The target is the allophanate hydrolase C-terminal domain-containing protein from Williamsia sp. D3.

Target sequence: MFVVGAHLRGQPLMGQLTDKGARWAGDAATAEAYRLVALDTEPAKPGLVRDELSGTSIRGELWALSPAALGEFLGELPSPMMLGPVQLSDGRWTVGFGCDHQSVGEAVPLTATHWLER

Starting minibinder sequence: SMNFSEEERKEILEAAFERFEKFGVELPKGPDGESFYDAVKDFFLSNPEQFEKFRKKFESLKS

Co-folded model of the target and the binder:
């Protein structure tokens, strides 16, 4: 699973992954087709919006989850947070924090390529 | 109250992950080579509150 914000190592929600037995599997980046957005939540949370014309590579982390952990994690995500397919820089697709275009209307687009640098 | 058969639970899981498979995402396997869907289904049978959270999350996203 590709994470970009509160679930990064050392960030406040890393425990939602480690408590389910998830394992950190390395640093990663998206394909050159994504924008980082700040969702209209409290606190603000990141989203990845696919934008093939103006997108960049967004840096994050890969975490390995069991099926049970992934199912539990998905059910616990607060709205409007959702998981969607995210393309990595090597062209492979993974489960990540992708959001659809309808969510973008209330989200704040960012120029940063990493959530902690915004 | 809504009751879901084992097959109905698996169908809900398959629908929720269909988009990932269409993009070629490889979903994790369960213990002893159990399929992703069977492993998640078995977890939700043992944890009905977690299944209800999952179901509500994905049904709200269909609209």
């Amino acid at each position: 699973m590709f994470v970009v914000g509160a679930h990064l190592r050392g960030q406040p929600l890393m425990g939602q992954l480690t408590d389910k037995g998830a394992r950190w599997a390395g640093d990663a980046a998206t394909a050159e087709a994504y924008r980082l957005v700040a969702l209209d939540t409290e606190p603000a949370k990141p989203g990845l919006v696919r934008d093939e014309l103006s997108g960049t590579s967004i840096r994050g982390e890969l975490w390995a989850l069991s099926p049970a952990a992934l199912g539990e994690f998905l059910g616990e995500l607060p709205s409007p947070m959702m998981l969607g397919p995210v393309q990595l820089s090597d062209g492979r697709w993974t489960v990540g924090f992708g959001c659809d275009h309808q969510s973008v209307g209330e989200a704040v687009p960012l120029t940063a390529t990493h959530w902690l640098e915004r | 109250s809504m009751n879901f058969s084992e097959e109905e639970r698996k169908e809900i899981l398959e629908a929720a992950f269909e988009r990932f498979e269409k993009f070629g995402v490889e979903l994790p396997k369960g213990p002893d080579g159990e399929s992703f869907y069977d492993a998640v289904k078995d977890f939700f049978l043992s944890n009905p509150e977690q299944f209800e959270k999952f179901r509500k999350k994905f049904e709200s996203l269909k609209s």

All structures and binding effects described here are predicted by computation, and none has been measured.

Binder V40, in helix 2, rests against target P67. How does the swap V40W fare? It is predicted to be damaging. The tryptophan keeps P67 and reaches target G71, but binder F20 loses target P85, which suggests that fitting in the big ring disturbs the packing elsewhere.

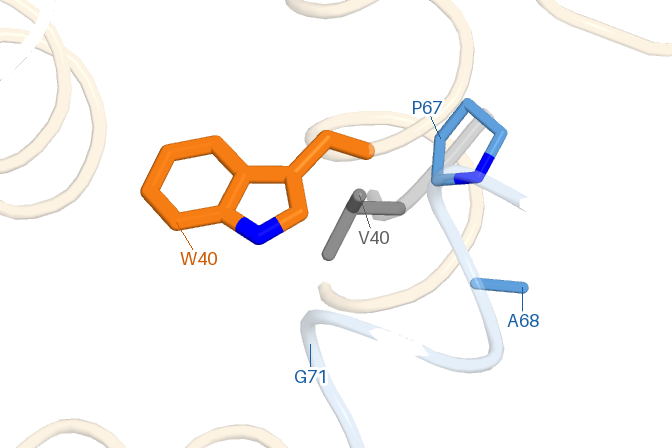
V40W is shown with target P67, A68 and G71, with the old side chain in gray, the new one in orange and target residues in blue. Here and below, any dashes link polar atoms that lie close in one sampled model; a bond that most other predictions lack is treated as absent in the text.

Binder Q50, in helix 3, lies against target E72. What does Q50K do? This design is predicted to bind more tightly and becomes the running best. The lysine keeps the contact and adds a salt bridge to E72, so the gain probably comes from pairing a positive charge with that acid.

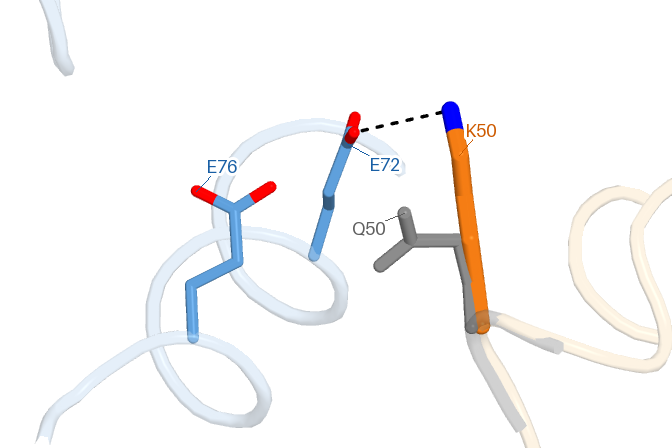
Q50K is shown with target E72 and E76.

In helix 2, binder F36 covers target P67 and L70. What follows from F36P? The calculation strongly disfavors it. Proline makes no lasting contact with the target, and binder F17 loses L70 too, although binder E26 gains a salt bridge to target R92. Removing the ring likely uncovers a hydrophobic patch, and proline may also strain the helix.

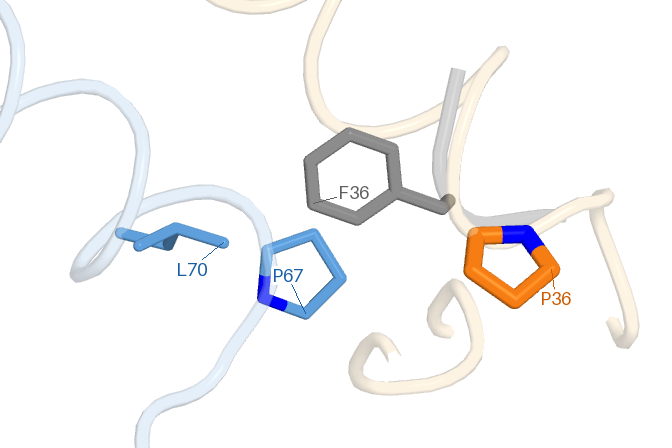
F36P is shown with target P67 and L70.

Binder V25 sits in a loop against the target strand residues W93 and T94. What is the effect of V25E? The design is predicted to bind much more weakly. The glutamate leaves the target and the binder shifts, losing contacts with target P67, L70 and L77 while binder R19 gains backbone hydrogen bonds. A charged group seems ill-suited to the nonpolar spot beside W93.

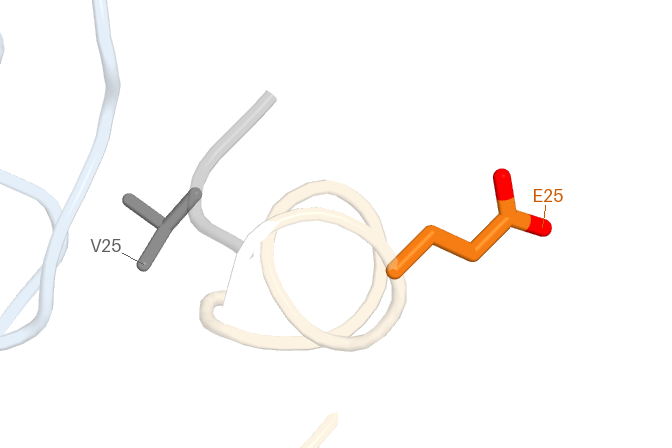
V25E is shown with the old binder laid onto the new pose and no target residue near enough to draw.

From helix 1, binder F17 meets target L70 and L74. How does F17L compare with the running best? It is predicted to be very damaging. The leucine holds neither contact, and binder R19 loses target P85. Hydrophobicity alone is apparently not enough here without the reach of the phenyl ring.

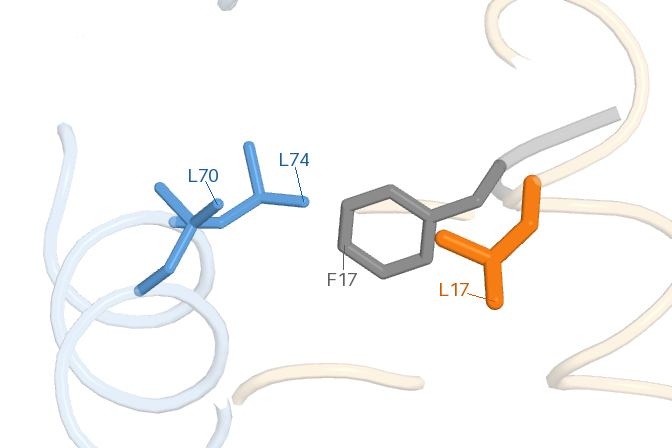
F17L is shown with target L70 and L74.

Binder K53, in helix 3, only grazes target G75. What comes of K53R? The swap is predicted to be tolerated, with no real change, and the running best keeps its lysine. Arginine settles against G75 and forms a salt bridge with target E76. That pair may be too exposed to water to add much.

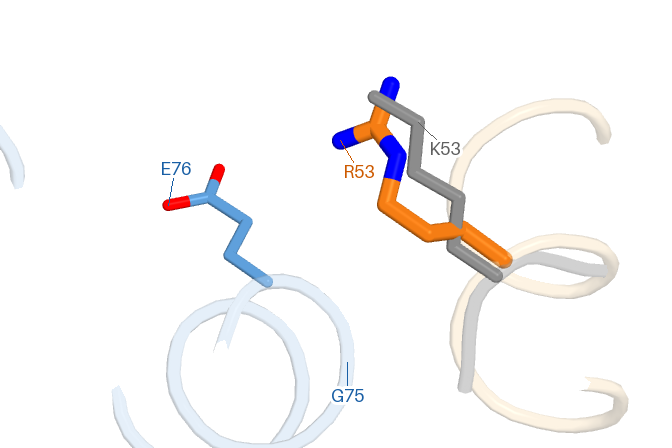
K53R is shown with target G75 and E76.

Binder F23, in helix 1, touches target P85 and W93, while binder L61, in helix 3, touches target M82. What happens when F23A and L61Y are made together? The pair is favored by the calculation, and both swaps join Q50K in the running best. Alanine still meets P85 and W93, and tyrosine keeps M82 while adding a hydrogen bond to the backbone of target L83. That bond is a plausible source of the gain, but neither swap is tested alone.

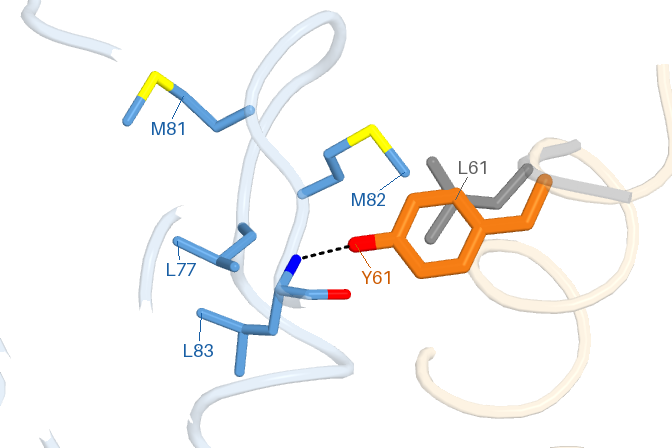
L61Y is shown with target L77, M81, M82 and L83.

Binder V40 still leans on target P67. What does the calculation make of V40L? It predicts much weaker binding. Leucine keeps P67 and adds target L70, but binder F17 loses both L70 and target L74, and binder P28 loses P67. As with tryptophan, a side chain larger than valine seems to win a contact at the expense of other binder residues.

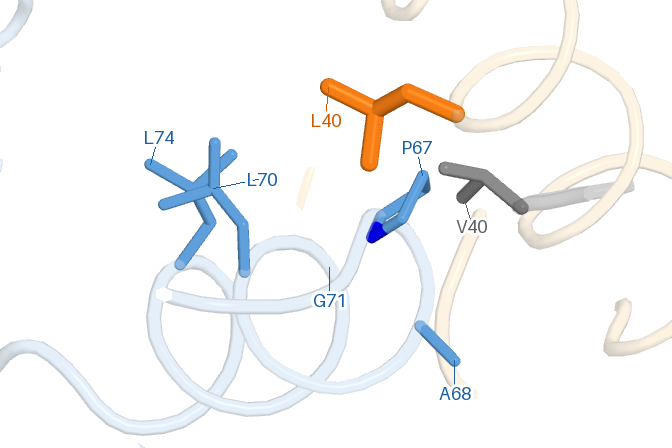
V40L is shown with target P67, A68, L70, G71 and L74.

Binder V25 touches target W93 and T94, and binder F44, in helix 2, lies over target G71. How do V25Q and F44Y fare together? They are strongly disfavored, and the calculation cannot place the binder reliably. Both add polar groups where nonpolar side chains met the target, which may be costly, but their effects cannot be separated.

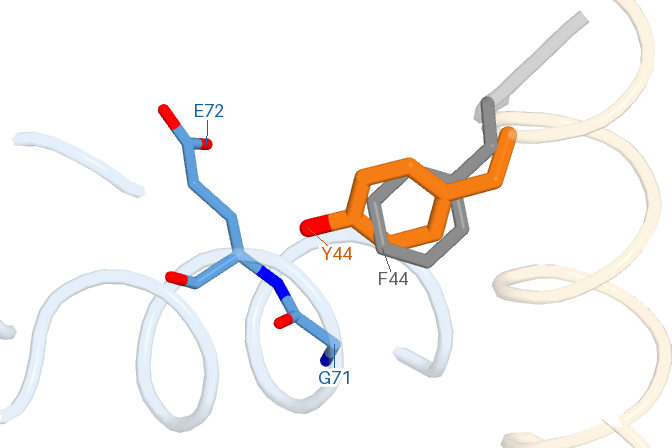
F44Y is shown with target G71 and E72, with the variant laid onto the earlier design's pose.

Binder F58, in helix 3, has no persistent contact with the target. What does F58L do? Predicted binding is essentially unchanged, and the swap is not carried forward. Leucine also stays clear of the target and presumably fills the ring's place in the binder well enough.

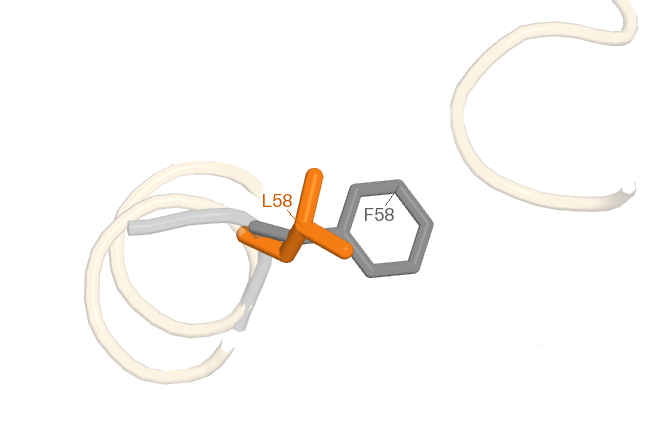
F58L is shown with no target residue near enough to draw.

Binder V25 meets target W93 and T94, while binder F43, in helix 2, meets target A68 and E72. What is the result of V25I with F43L? The combination is predicted to be severely damaging, and no dependable binding arrangement emerges. Both swaps preserve hydrophobicity, so shape may matter at one or both positions.

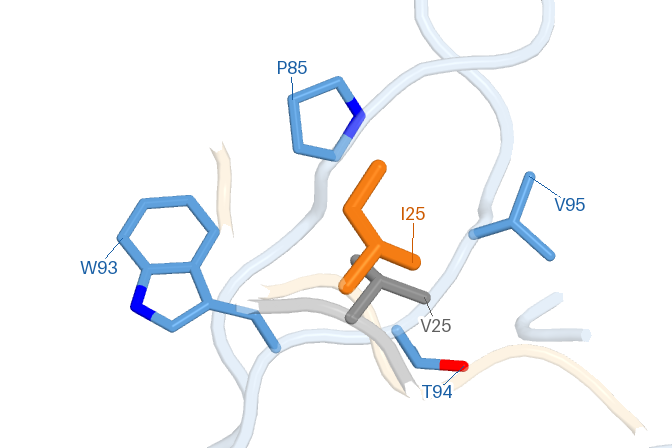
V25I is shown with target P85, W93, T94 and V95.

Binder K57, in helix 3, lies along target L77 and hydrogen-bonds to the backbone of target L77 and M81. What if K57M is combined with V25Y, at the valine touching target W93 and T94? The calculation heavily disfavors the design and leaves its placement uncertain. Methionine cannot donate the lysine's hydrogen bonds, and tyrosine may crowd the valine's site. Either could be responsible.

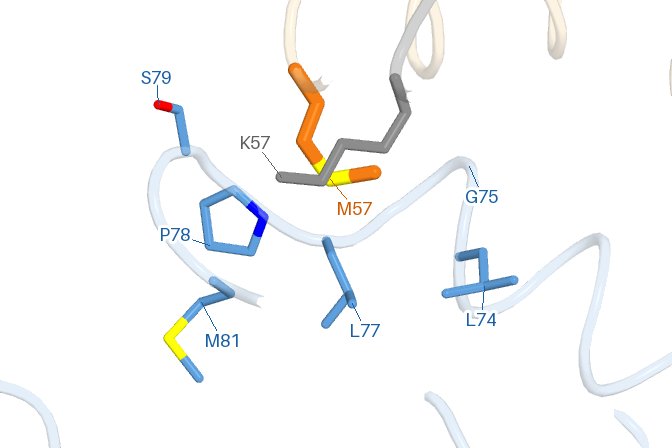
K57M is shown with target L74, G75, L77, P78, S79 and M81.

Binder M2, in the loop at the start of the chain, makes no regular contact with the target. How does M2P fare? It is predicted to be advantageous and is added to the running best. Proline does not engage the target either, so the contacts do not explain the gain.

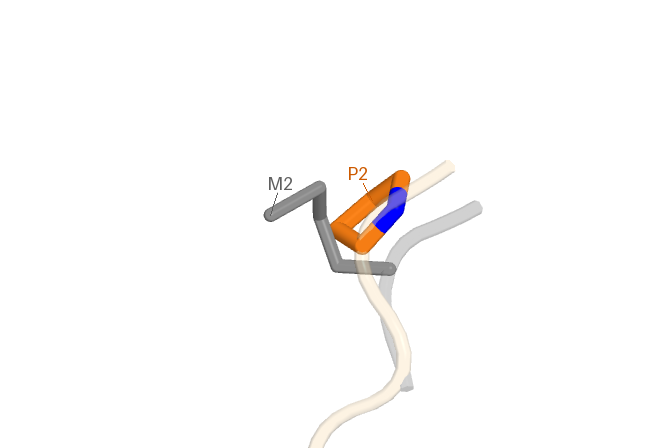
M2P is shown with no target residue near enough to draw.

Binder K53 just brushes target G75. What is the effect of K53Y? This design is predicted to bind far more weakly. Tyrosine likewise only skims G75, and target P85 trades binder R19 for binder V25. The local contacts offer little explanation, though the tolerance of arginine suggests a preference for a flexible, positive side chain near target E76.

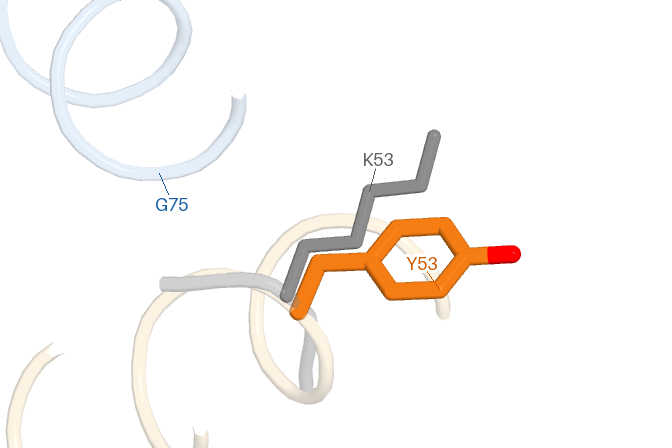
K53Y is shown with target G75.

Binder P28, in a loop, sits against target P67. What follows from P28W? The swap is predicted to be highly damaging. Tryptophan keeps P67, and binder E26 gains a backbone hydrogen bond with target W93, but binder F17 loses target L70 and binder K57 loses its bond to target M81. Replacing a compact, rigid residue probably reshapes the loop and unsettles the wider fit.

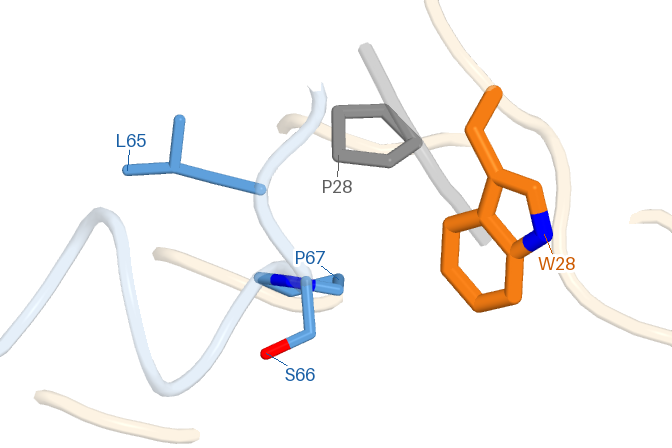
P28W is shown with target L65, S66 and P67.

Binder F20, in helix 1, covers target L83, G84, P85 and V95, and binder K57 bonds to the backbone of target L77 and M81. How do F20Y and K57S do together? The calculation strongly disfavors them. Tyrosine keeps the ring's contacts and adds a hydrogen bond to the L83 backbone, whereas the short serine hardly reaches the target. Losing the lysine's bonds is a likely cost, though the tyrosine may contribute too.

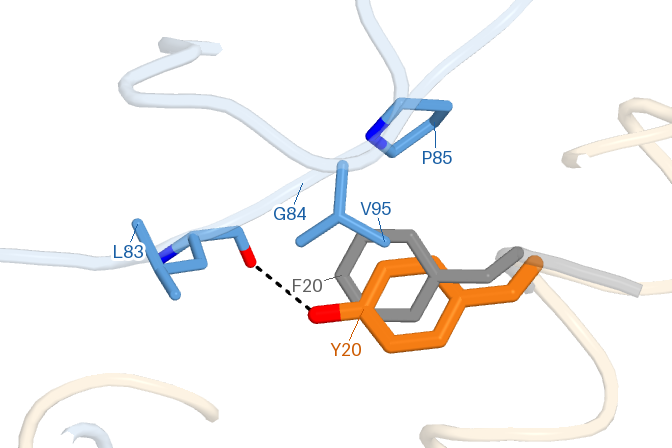
F20Y is shown with target L83, G84, P85 and V95.

In the running best, binder R19, in helix 1, touches target P85 and hydrogen-bonds to the backbone of target L83. What does R19L do? Much weaker binding is predicted, with no trustworthy placement on the target. Leucine is shorter and has no donor group in its side chain, so the arginine's bond may be an important anchor.

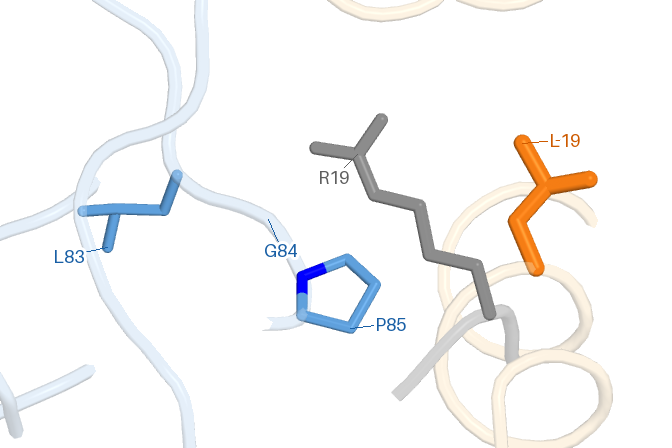
R19L is shown with target L83, G84 and P85.

Binder F36 rests on target P67 and L70, and binder K50 forms a salt bridge with target E72. What comes of F36M with K50Y? The pair is predicted to be very damaging. Methionine touches P67 and target S66 but not L70, which binder F17 also loses, and tyrosine offers E72 a hydrogen bond in place of the salt bridge. Poorer coverage of L70 and the missing charge could both matter.

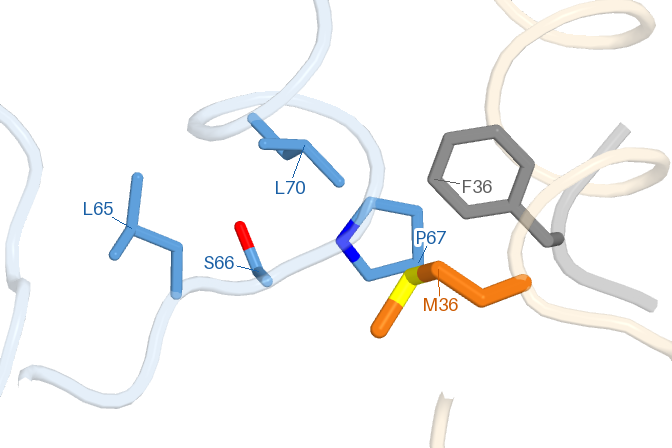
F36M is shown with target L65, S66, P67 and L70.

The best design overall carries M2P, F23A, Q50K and L61Y. It is predicted to bind much more tightly than the starting binder, and its interface is modelled with confidence.

Final sequence: SPNFSEEERKEILEAAFERFEKAGVELPKGPDGESFYDAVKDFFLSNPEKFEKFRKKFESYKS

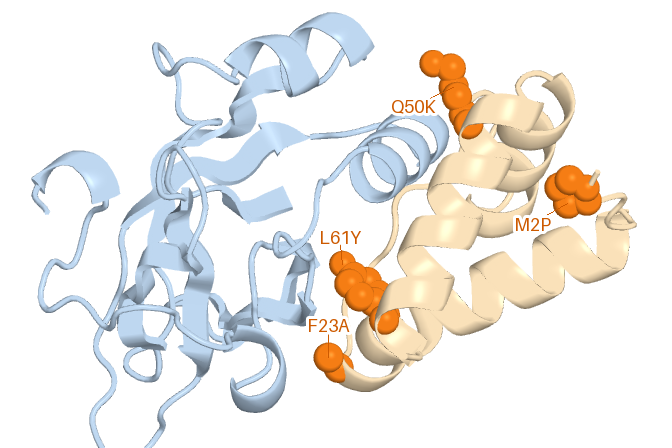
The whole final complex is shown with the target in pale blue, the binder in pale orange and the side chains that differ from the start as orange spheres.

The predictions favor a binder that covers the target's nonpolar surface with closely fitted side chains. Along the target helix from P67 to G75, that means phenylalanine at binder 17 and 36 to reach L70, and compact binder P28 and V40 against P67. Binder F43, F44 and F54 also line this helix, though none is tested alone. On the target strands, binder F20 covers G84, P85 and V95, and V25 fits against W93, while alanine suffices at binder 23 in a design that also has Y61.

Around this core, the calculation favors lysine at binder 50 opposite target E72. The favored designs also supply long hydrogen-bond donors to the target's loop backbone, with binder R19 and Y61 reaching L83 and binder K57 reaching L77 and M81. Proline is favored at binder 2 for reasons the interface does not reveal.

In the binder, the predictions argue against enlarging positions 28 or 40, removing the rings at 17 or 36, placing an acid at 25 or tyrosine at 53, and giving up the donors at 19 or, less certainly, 57. A new contact does not by itself predict tighter binding, especially when it displaces the existing packing on target L70.